A phenylalanine on a surface loop marked one side of the binding site on the bacterial protein aq_1857. Beside it lay a strand bearing an arginine, a proline leading into a glycine-rich loop, and a hydrophobic patch. The binder was a 93-residue helical miniprotein. Its structures were computed rather than measured, as was every verdict on whether a change strengthened, weakened or maintained binding.

Target sequence: MQEQAQQFIFKVTDKAVEEIKKVAQENNIENPILRIRVVPGGCSGFQYAMGFDDTVEEGDHVFEYDGVKVVIDPFSMPYVNGAELDYVVDFMGGGFTIRNPNATGSCGCGSSFSCG

Starting binder sequence: SRARLEEMKRILKRRAREEGLDAYLTDEEIDSLETEEDLIRLYMLFQAYEMIKRAKRYYFNPVSLEAVKRFVERFKDSKYGRLYKKLMELIEQ

In silico complex, binder last:
């Protein structure tokens, strides 16, 4: 089988899906779209920005998990290819985290990274 | 690939018009970019513009606006002079 389309992978854990639905319900959002962007900043050069969005735009990559759409723009997508969105609870409380195999550095804040 | 670069350029031009950034960055300037890295760097300036302009937007995760400012400052003497000046005006408000 030869597939010539660019193939991108972005995973979302069951815990992350559950928390996204909870926040969506709390805000009366019936069809949640979570947009993830790679933006400038962080101690390692880049950071993630995650928030609800109303639309899917041209070129967006869409990943659907149990009724939750996660959308990633085509410029951000290569930086997060193969990454996983999780929701974890630790000594600082609960929070969303991205485990990114492409990240080459971290300052320990969990929201920034370098690629290279 | 050349097809991907042209797609990225088309998306950037559309986004520039939607955000009103086409007053500070021409289609010819976007077309002059030769690598995916250059196009991503320009996209990151567009992201910086949105974050600075909409500083009160809520995110699910911590986002540093100071880091965004430092990124913009790297373009002080770049070919994006008009866009840089616009971004610095917004930062200094």
């Amino acid at each position: 089988m030869q597939e010539q389309a660019q193939q991108f992978i972005f995973k979302v854990t069951d815990k992350a899906v559950e928390e996204i639905k909870k926040v969506a319900q709390e805000n009366n959002i019936e069809n949640p779209i979570l947009r993830i962007r790679v933006v400038p900043g962080g101690c390692s050069g880049f950071q993630y920005a995650m928030g609800f969005d109303d639309t899917v735009e041209e070129g967006d990559h869409v990943f659907e998990y149990d009724g939750v759409k996660v959308v990633i723009d085509p410029f951000s997508m290569p930086y997060v290819n193969g990454a996983e969105l999780d929701y974890v609870v630790d000594f600082m409380g609960g929070g969303f985290t991205i485990r990114n195999p492409n990240a080459t550095g971290s300052c320990g804040c969990g929201s920034s990274f370098s690629c290279g | 690939s050349r097809a991907r670069l042209e797609e990225m350029k088309r998306i950037l031009k559309r986004r520039a018009r939607e955000e009103g950034l086409d007053a500070y960055l021409t289609d010819e300037e976007i077309d002059s970019l030769e690598t995916e890295e250059d196009l991503i760097r320009l996209y990151m300036l567009f992201q910086a513009y949105e974050m600075i302009k909409r500083a009160k937007r809520y995110y699910f995760n911590p986002v540093s606006l100071e880091a965004v400012k430092r990124f913009v400052e790297r373009f002080k003497d770049s070919k994006y002079g008009r866009l840089y000046k616009k971004l610095m005006e917004l930062i200094e408000q």

In the starting model, the binder's first and third helices surrounded the target's Phe75, and the third continued past Arg37 and Pro40. A binder loop then followed the target strand around Met50, leading into a fourth helix near Pro40 and Gly41. Every substitution below was made in the binder, on the best design so far.

Trial 1, p.Phe71Arg, was predicted to be harmful. Phe71, in the fourth helix, had rested against the target's Pro40. With a long, charged arginine there, the complex could not be modelled reliably, so the cause remained uncertain.

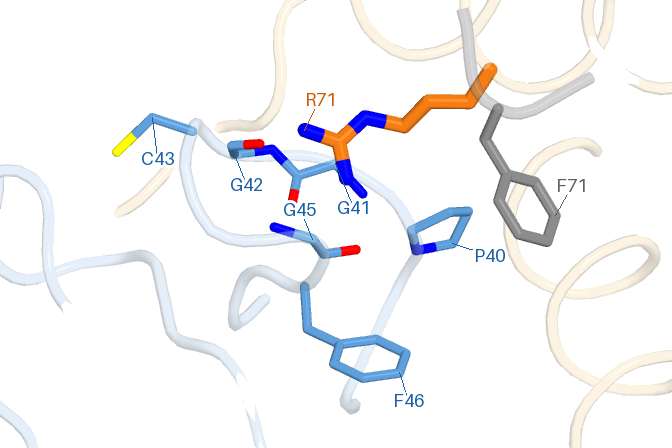
Binder p.Phe71Arg, overlaid on the earlier pose near target Pro40 and Gly41, with the old side chain gray, the new one orange and target residues blue. Here and below, any dashes link polar atoms that lie close in one sampled model; only those that persist from model to model count as bonds in the text.

Trial 2 combined p.Lys56Glu in the loop with p.Arg82Glu in the fifth helix, for a large predicted gain. Neither position touched the target consistently before or after, although binder Ile11 newly packed against target Glu58. The shift toward negative charge may have acted indirectly, and neither substitution could be credited alone. Both were carried forward.

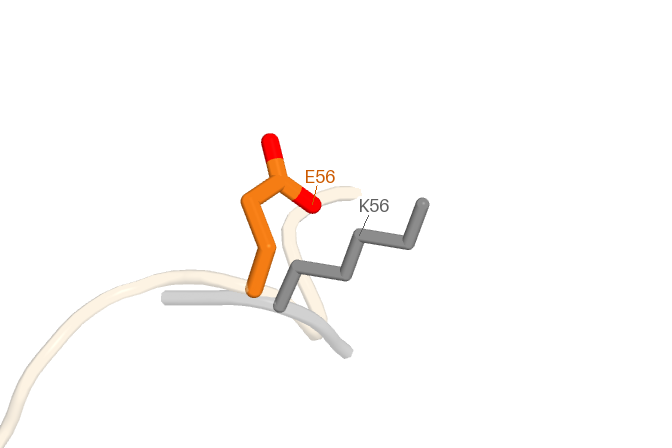
Binder p.Lys56Glu, with no target residue near enough to draw.

In trial 3, p.Arg57Val with p.Val68Ile underperformed badly in silico. Loop residue Arg57 had grazed the target's Phe52 and Asp53, whereas valine grazed only Phe52. Position 68 remained marginal to target Pro40 and Gln47, and Ile11 lost Glu58. Removing a positive charge near an aspartate may have contributed.

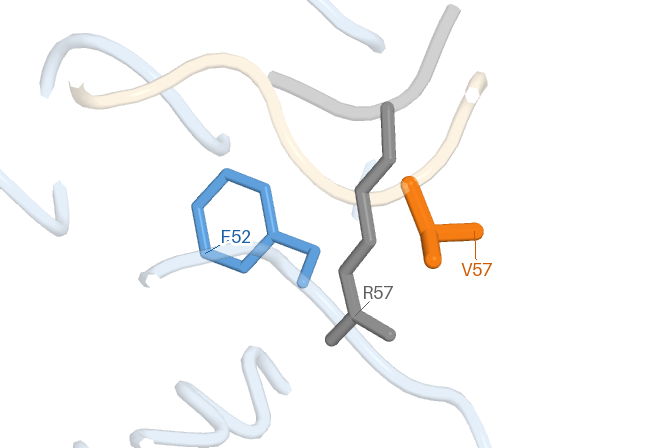
Binder p.Arg57Val near target Phe52, with the old binder overlaid on the new pose.

Trial 4 paired p.Gly81Ser with the reversal p.Glu82Arg and was expected to hurt considerably. Both fifth-helix positions stayed clear of the target, and binder Leu12 gained contact with Phe75, so the interface offered no explanation.

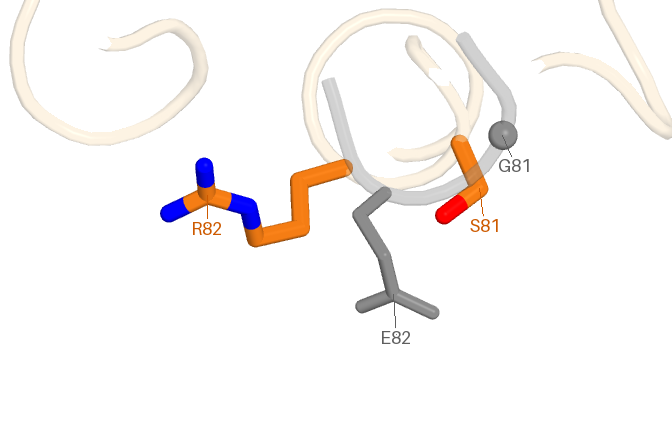
Binder p.Gly81Ser and p.Glu82Arg, with no target residue in range.

For p.Gln47Glu with p.Val63Met, trial 5 gave a large predicted loss. In the binder's third helix, Gln47's hydrogen bond to target Arg37 became a salt bridge. In the loop, however, methionine gave up valine's packing on target Ala49, and neighbouring Ser64 lost its backbone hydrogen bond to the target's Gln47. The disturbed loop may have outweighed the new ion pair.

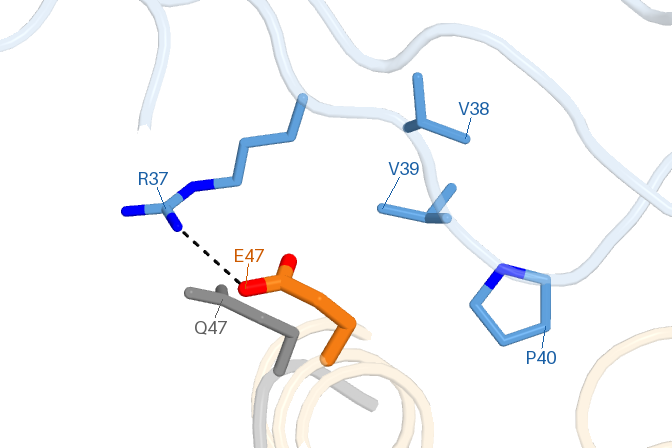
Binder p.Gln47Glu beside target Arg37, Val38, Val39 and Pro40.

Trial 6, p.Glu50Arg, was predicted to be strongly deleterious. The third-helix glutamate had only brushed target Arg37, and its replacement brought two positive charges together. That repulsion probably cost more than Arg50's new salt bridge to target Glu57 returned.

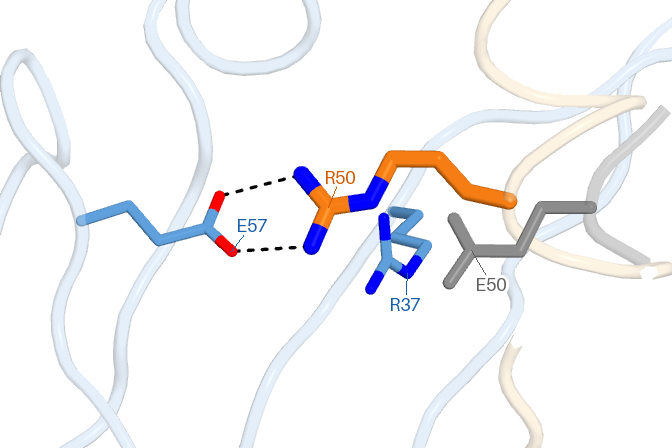
Binder p.Glu50Arg with target Arg37 and Glu57.

With p.Phe71Gln, trial 7 outperformed the best design so far in silico. Glutamine retained the packing on target Pro40 and extended it to Gly41. Binder Val68 and Val72 also settled against Pro40, and Met44 reached target Tyr79. A neutral, flexible side chain seemed to suit this loop better than a rigid ring or the longer, charged arginine. The substitution was carried forward.

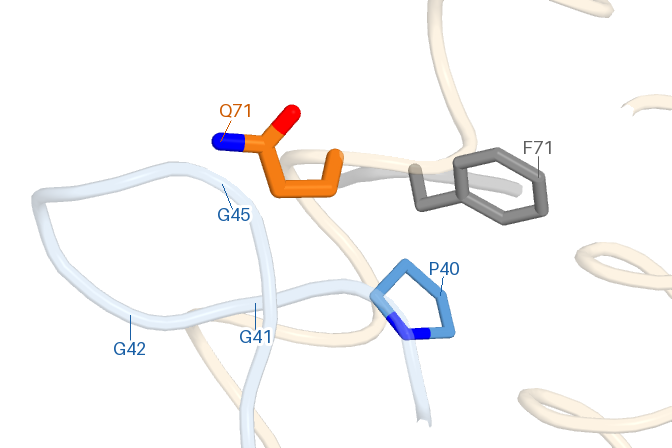
Binder p.Phe71Gln beside target Pro40, Gly41, Gly42 and Gly45.

Trial 8 introduced p.Ile11Trp and p.Ile40Leu, which together were expected to hurt substantially. In the first helix, tryptophan kept the target's Phe75 but exchanged Glu58 for Pro74. In the third, leucine added target Phe46 to Phe75 and Tyr79. Meanwhile Met44 lost Tyr79, and binder Gln47 lost its hydrogen bond to target Ser76, suggesting that the altered shapes had displaced their neighbours.

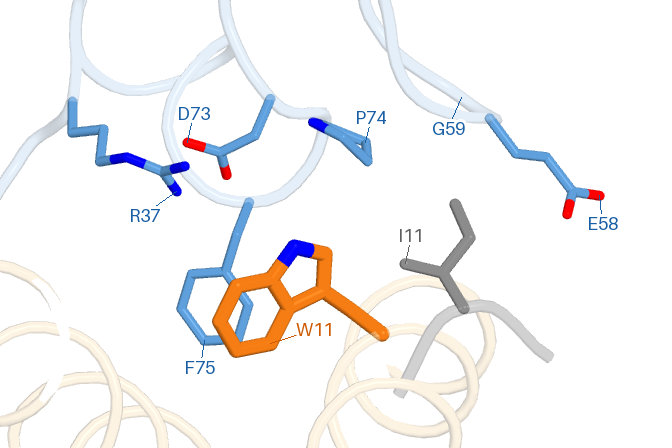
Binder p.Ile11Trp near target Glu58, Pro74 and Phe75.

A large predicted loss followed p.Tyr43Gln with p.Gln47Asp in trial 9. Residue 43 still touched target Phe75, though without an aromatic ring. Binder Gln47 had been hydrogen-bonded to target Arg37, Asp73 and Ser76, and aspartate replaced that network with a salt bridge to Arg37. An amide can both donate and accept hydrogen bonds, whereas a carboxylate only accepts, which may have mattered beside Asp73. The two effects were not separated.

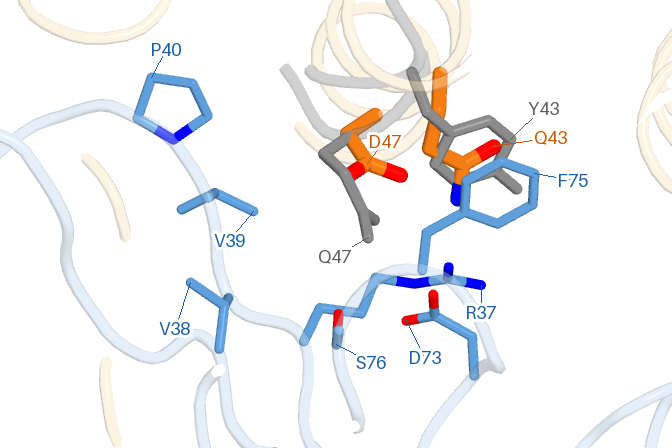
Binder p.Gln47Asp and p.Tyr43Gln with target Arg37, Asp73, Phe75 and Ser76.

In trial 10, p.Arg14Glu and p.Arg15Thr were jointly predicted to be very harmful. In the first helix, Arg14 had formed a salt bridge with target Glu58, while Arg15 lay close to the like-charged Arg37. The variant yielded no trustworthy pose, although placing one glutamate opposite another was a plausible cause.

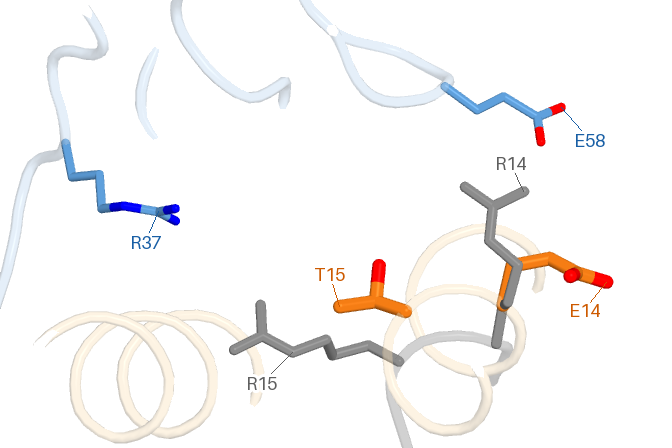
Binder p.Arg14Glu and p.Arg15Thr with target Arg37 and Glu58.

Trial 11, p.Ile11Val, underperformed in silico. The shorter side chain touched target Pro74 instead of Glu58 and Phe75. Arg14's salt bridge and Ile40's contact with Phe75 also disappeared. Since tryptophan had also lost Glu58, isoleucine appeared well sized to span this gap.

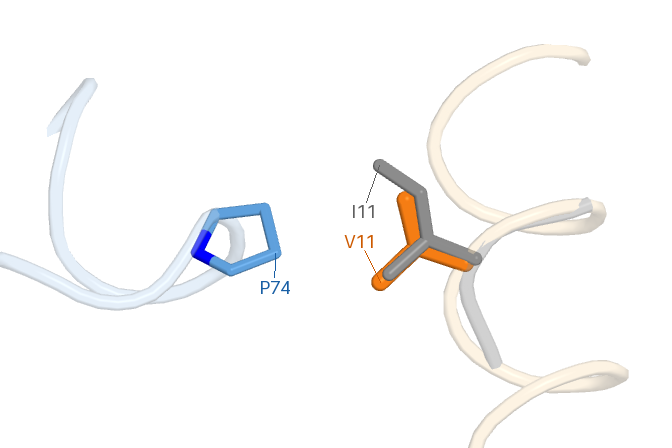
Binder p.Ile11Val near target Pro74, with the old binder overlaid on the new pose.

The pairing of p.Ala48Ile and p.Tyr59Asn in trial 12 was predicted to be markedly deleterious. Third-helix residue 48 still packed on target Pro40, and loop residue 59 kept its backbone hydrogen bond to Met50. Binder Met44 lost target Val39 and Val68 lost Pro40, perhaps through crowding by isoleucine, but the missing tyrosine ring could also have been responsible.

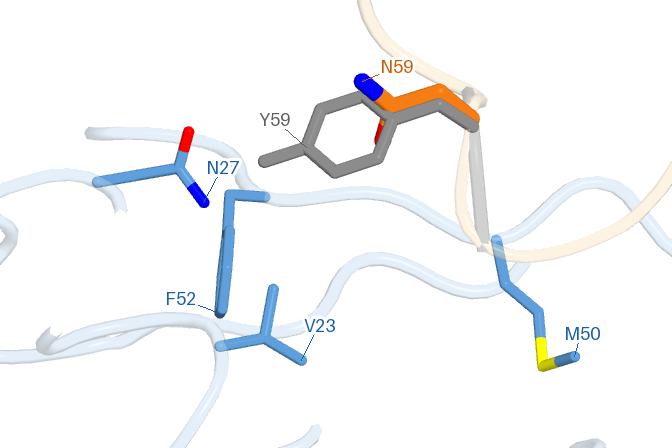
Binder p.Tyr59Asn near target Val23, Asn27, Met50 and Phe52.

Trial 13, p.Tyr59Trp, was expected to hurt greatly. Tryptophan preserved the backbone bond and added packing on target Val23, Asn27 and Phe52. At the other end of the interface, binder Arg4 lost target Phe8 and Ile11 lost Glu58. The extra local contact may have come at the expense of the overall fit.

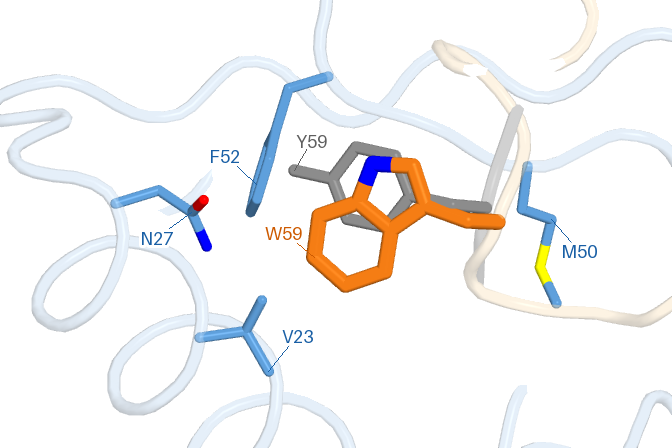
Binder p.Tyr59Trp with target Val23, Asn27, Met50 and Phe52.

Trial 14, p.Tyr59Met, produced a large predicted loss. Methionine touched target Phe52, but the backbone hydrogen bonds from position 59 to Met50 and from Ser64 to target Gln47 were gone. Taken with asparagine and tryptophan, this suggested that tyrosine helped position the loop, despite little side-chain contact of its own.

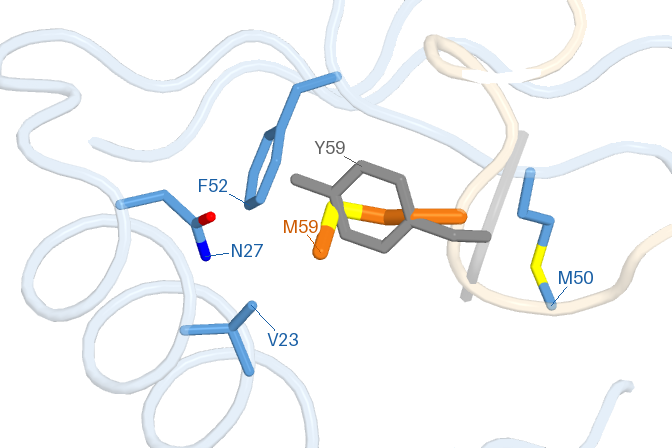
Binder p.Tyr59Met with target Val23, Asn27, Met50 and Phe52.

In trial 15, p.Met44Leu was predicted to be highly harmful. From the third helix, methionine had reached the target's Val38, Val39, Pro40, Phe46 and Tyr79, whereas leucine retained only Pro40 and Phe46. This hollow apparently needed a long, unbranched side chain as well as hydrophobicity.

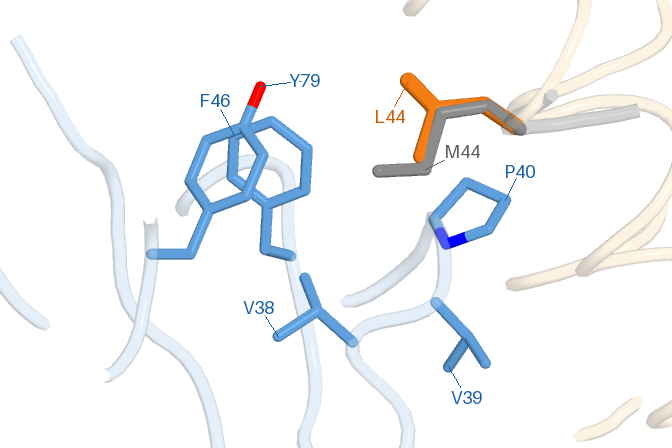
Binder p.Met44Leu among target Val38, Val39, Pro40, Phe46 and Tyr79.

The substitution p.Ala48Gly, in trial 16, underperformed by a wide margin in silico. Without its methyl group, residue 48 scarcely reached target Pro40. Val68 also lost Pro40, and Glu50 lost the salt bridge it had by then formed with Arg37. Glycine probably left a gap and may have loosened the helix.

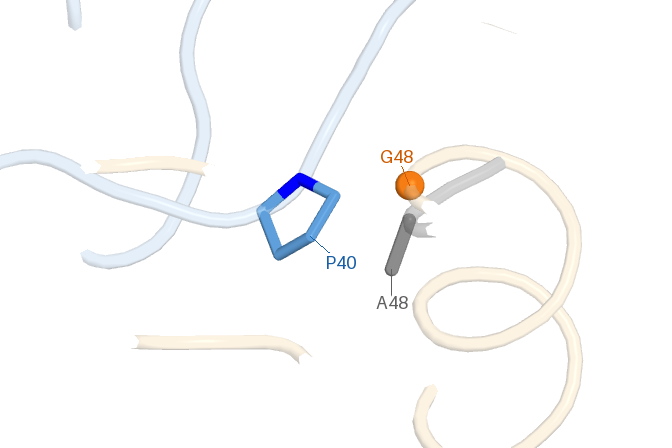
Binder p.Ala48Gly beside target Pro40.

Trial 17 combined p.Phe60Ile with the reversal p.Gln71Phe and was expected to hurt. In the hydrophobic patch, isoleucine kept target Leu34, Met50, Phe52 and Phe96 but lost Val23 and Gly51. Position 71 lost Gly41. Because that reversal undid an earlier predicted gain, the cost of Ile60 itself was unclear.

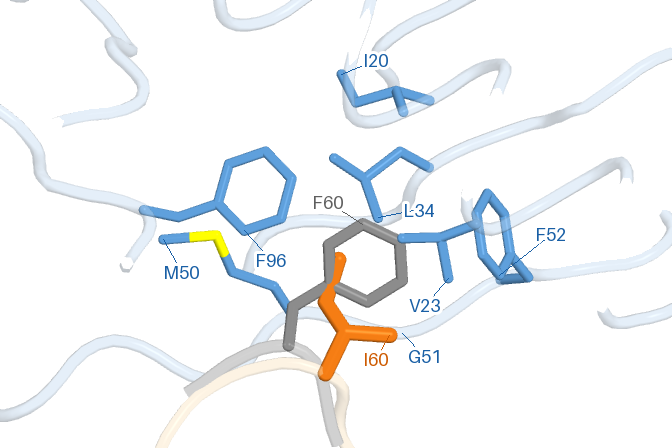
Binder p.Phe60Ile among target Val23, Leu34, Met50, Gly51, Phe52 and Phe96.

For p.Ser64Tyr, trial 18 returned a large predicted loss. Serine, at the end of the binder loop, had made a backbone hydrogen bond with the target's Gln47, which tyrosine merely skimmed. The ring was probably too bulky to allow that close approach.

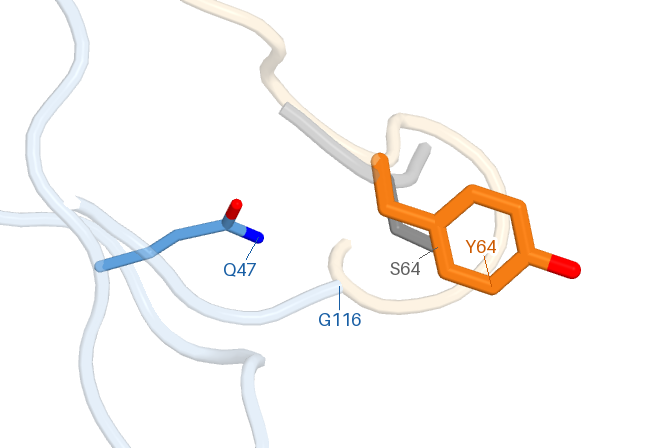
Binder p.Ser64Tyr near target Gln47 and Gly116.

Trial 19, p.Leu25Met with p.Lys79Gln, was predicted to be strongly deleterious. Neither loop position made lasting contact with the target before or after. Elsewhere, binder Tyr43 gained a hydrogen bond to Asp73, while Ile40 lost Phe75 and Met44 lost Tyr79. How the substitutions caused these shifts was not evident.

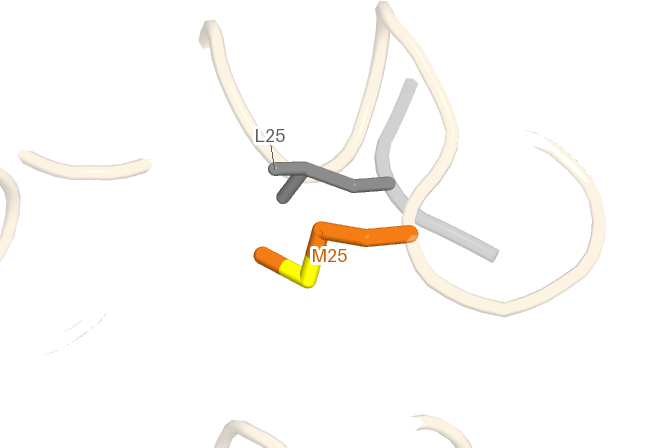
Binder p.Leu25Met, with no target residue near enough to draw.

The overall best design came from trial 7 and carried p.Lys56Glu, p.Phe71Gln and p.Arg82Glu. It far outperformed the starting binder in silico, with a confidently modelled interface.

Final binder sequence: SRARLEEMKRILKRRAREEGLDAYLTDEEIDSLETEEDLIRLYMLFQAYEMIKRAERYYFNPVSLEAVKRQVERFKDSKYGELYKKLMELIEQ

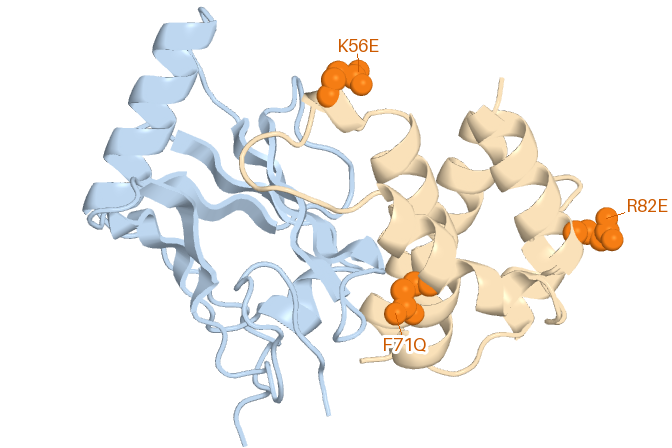
The final complex, with the target pale blue, the binder pale orange and side chains differing from the start as orange spheres.

The predictions favored a binder that enclosed the target's Phe75 with hydrophobic side chains, including Ile11, Ile40 and Tyr43, and filled the adjacent hollow with the long, flexible Met44. Against target Pro40 they favored a small alanine at 48 and a neutral glutamine at 71. Polar recognition rested on binder Arg10 and Arg14 facing Glu58, Glu50 facing Arg37, and the Gln47 amide linking Arg37, Asp73 and Ser76. Along the target strand, the preferred loop kept Tyr59 and a small Ser64 for backbone hydrogen bonding, with Phe60 in the hydrophobic patch. Away from the interface, glutamates at 56 and 82 were favored as a pair. The predictions argued against arginine at 50 or 71, shorter side chains at 11, 44 or 48, and extra bulk at 59 or 64, even when a substitution added a salt bridge or new packing.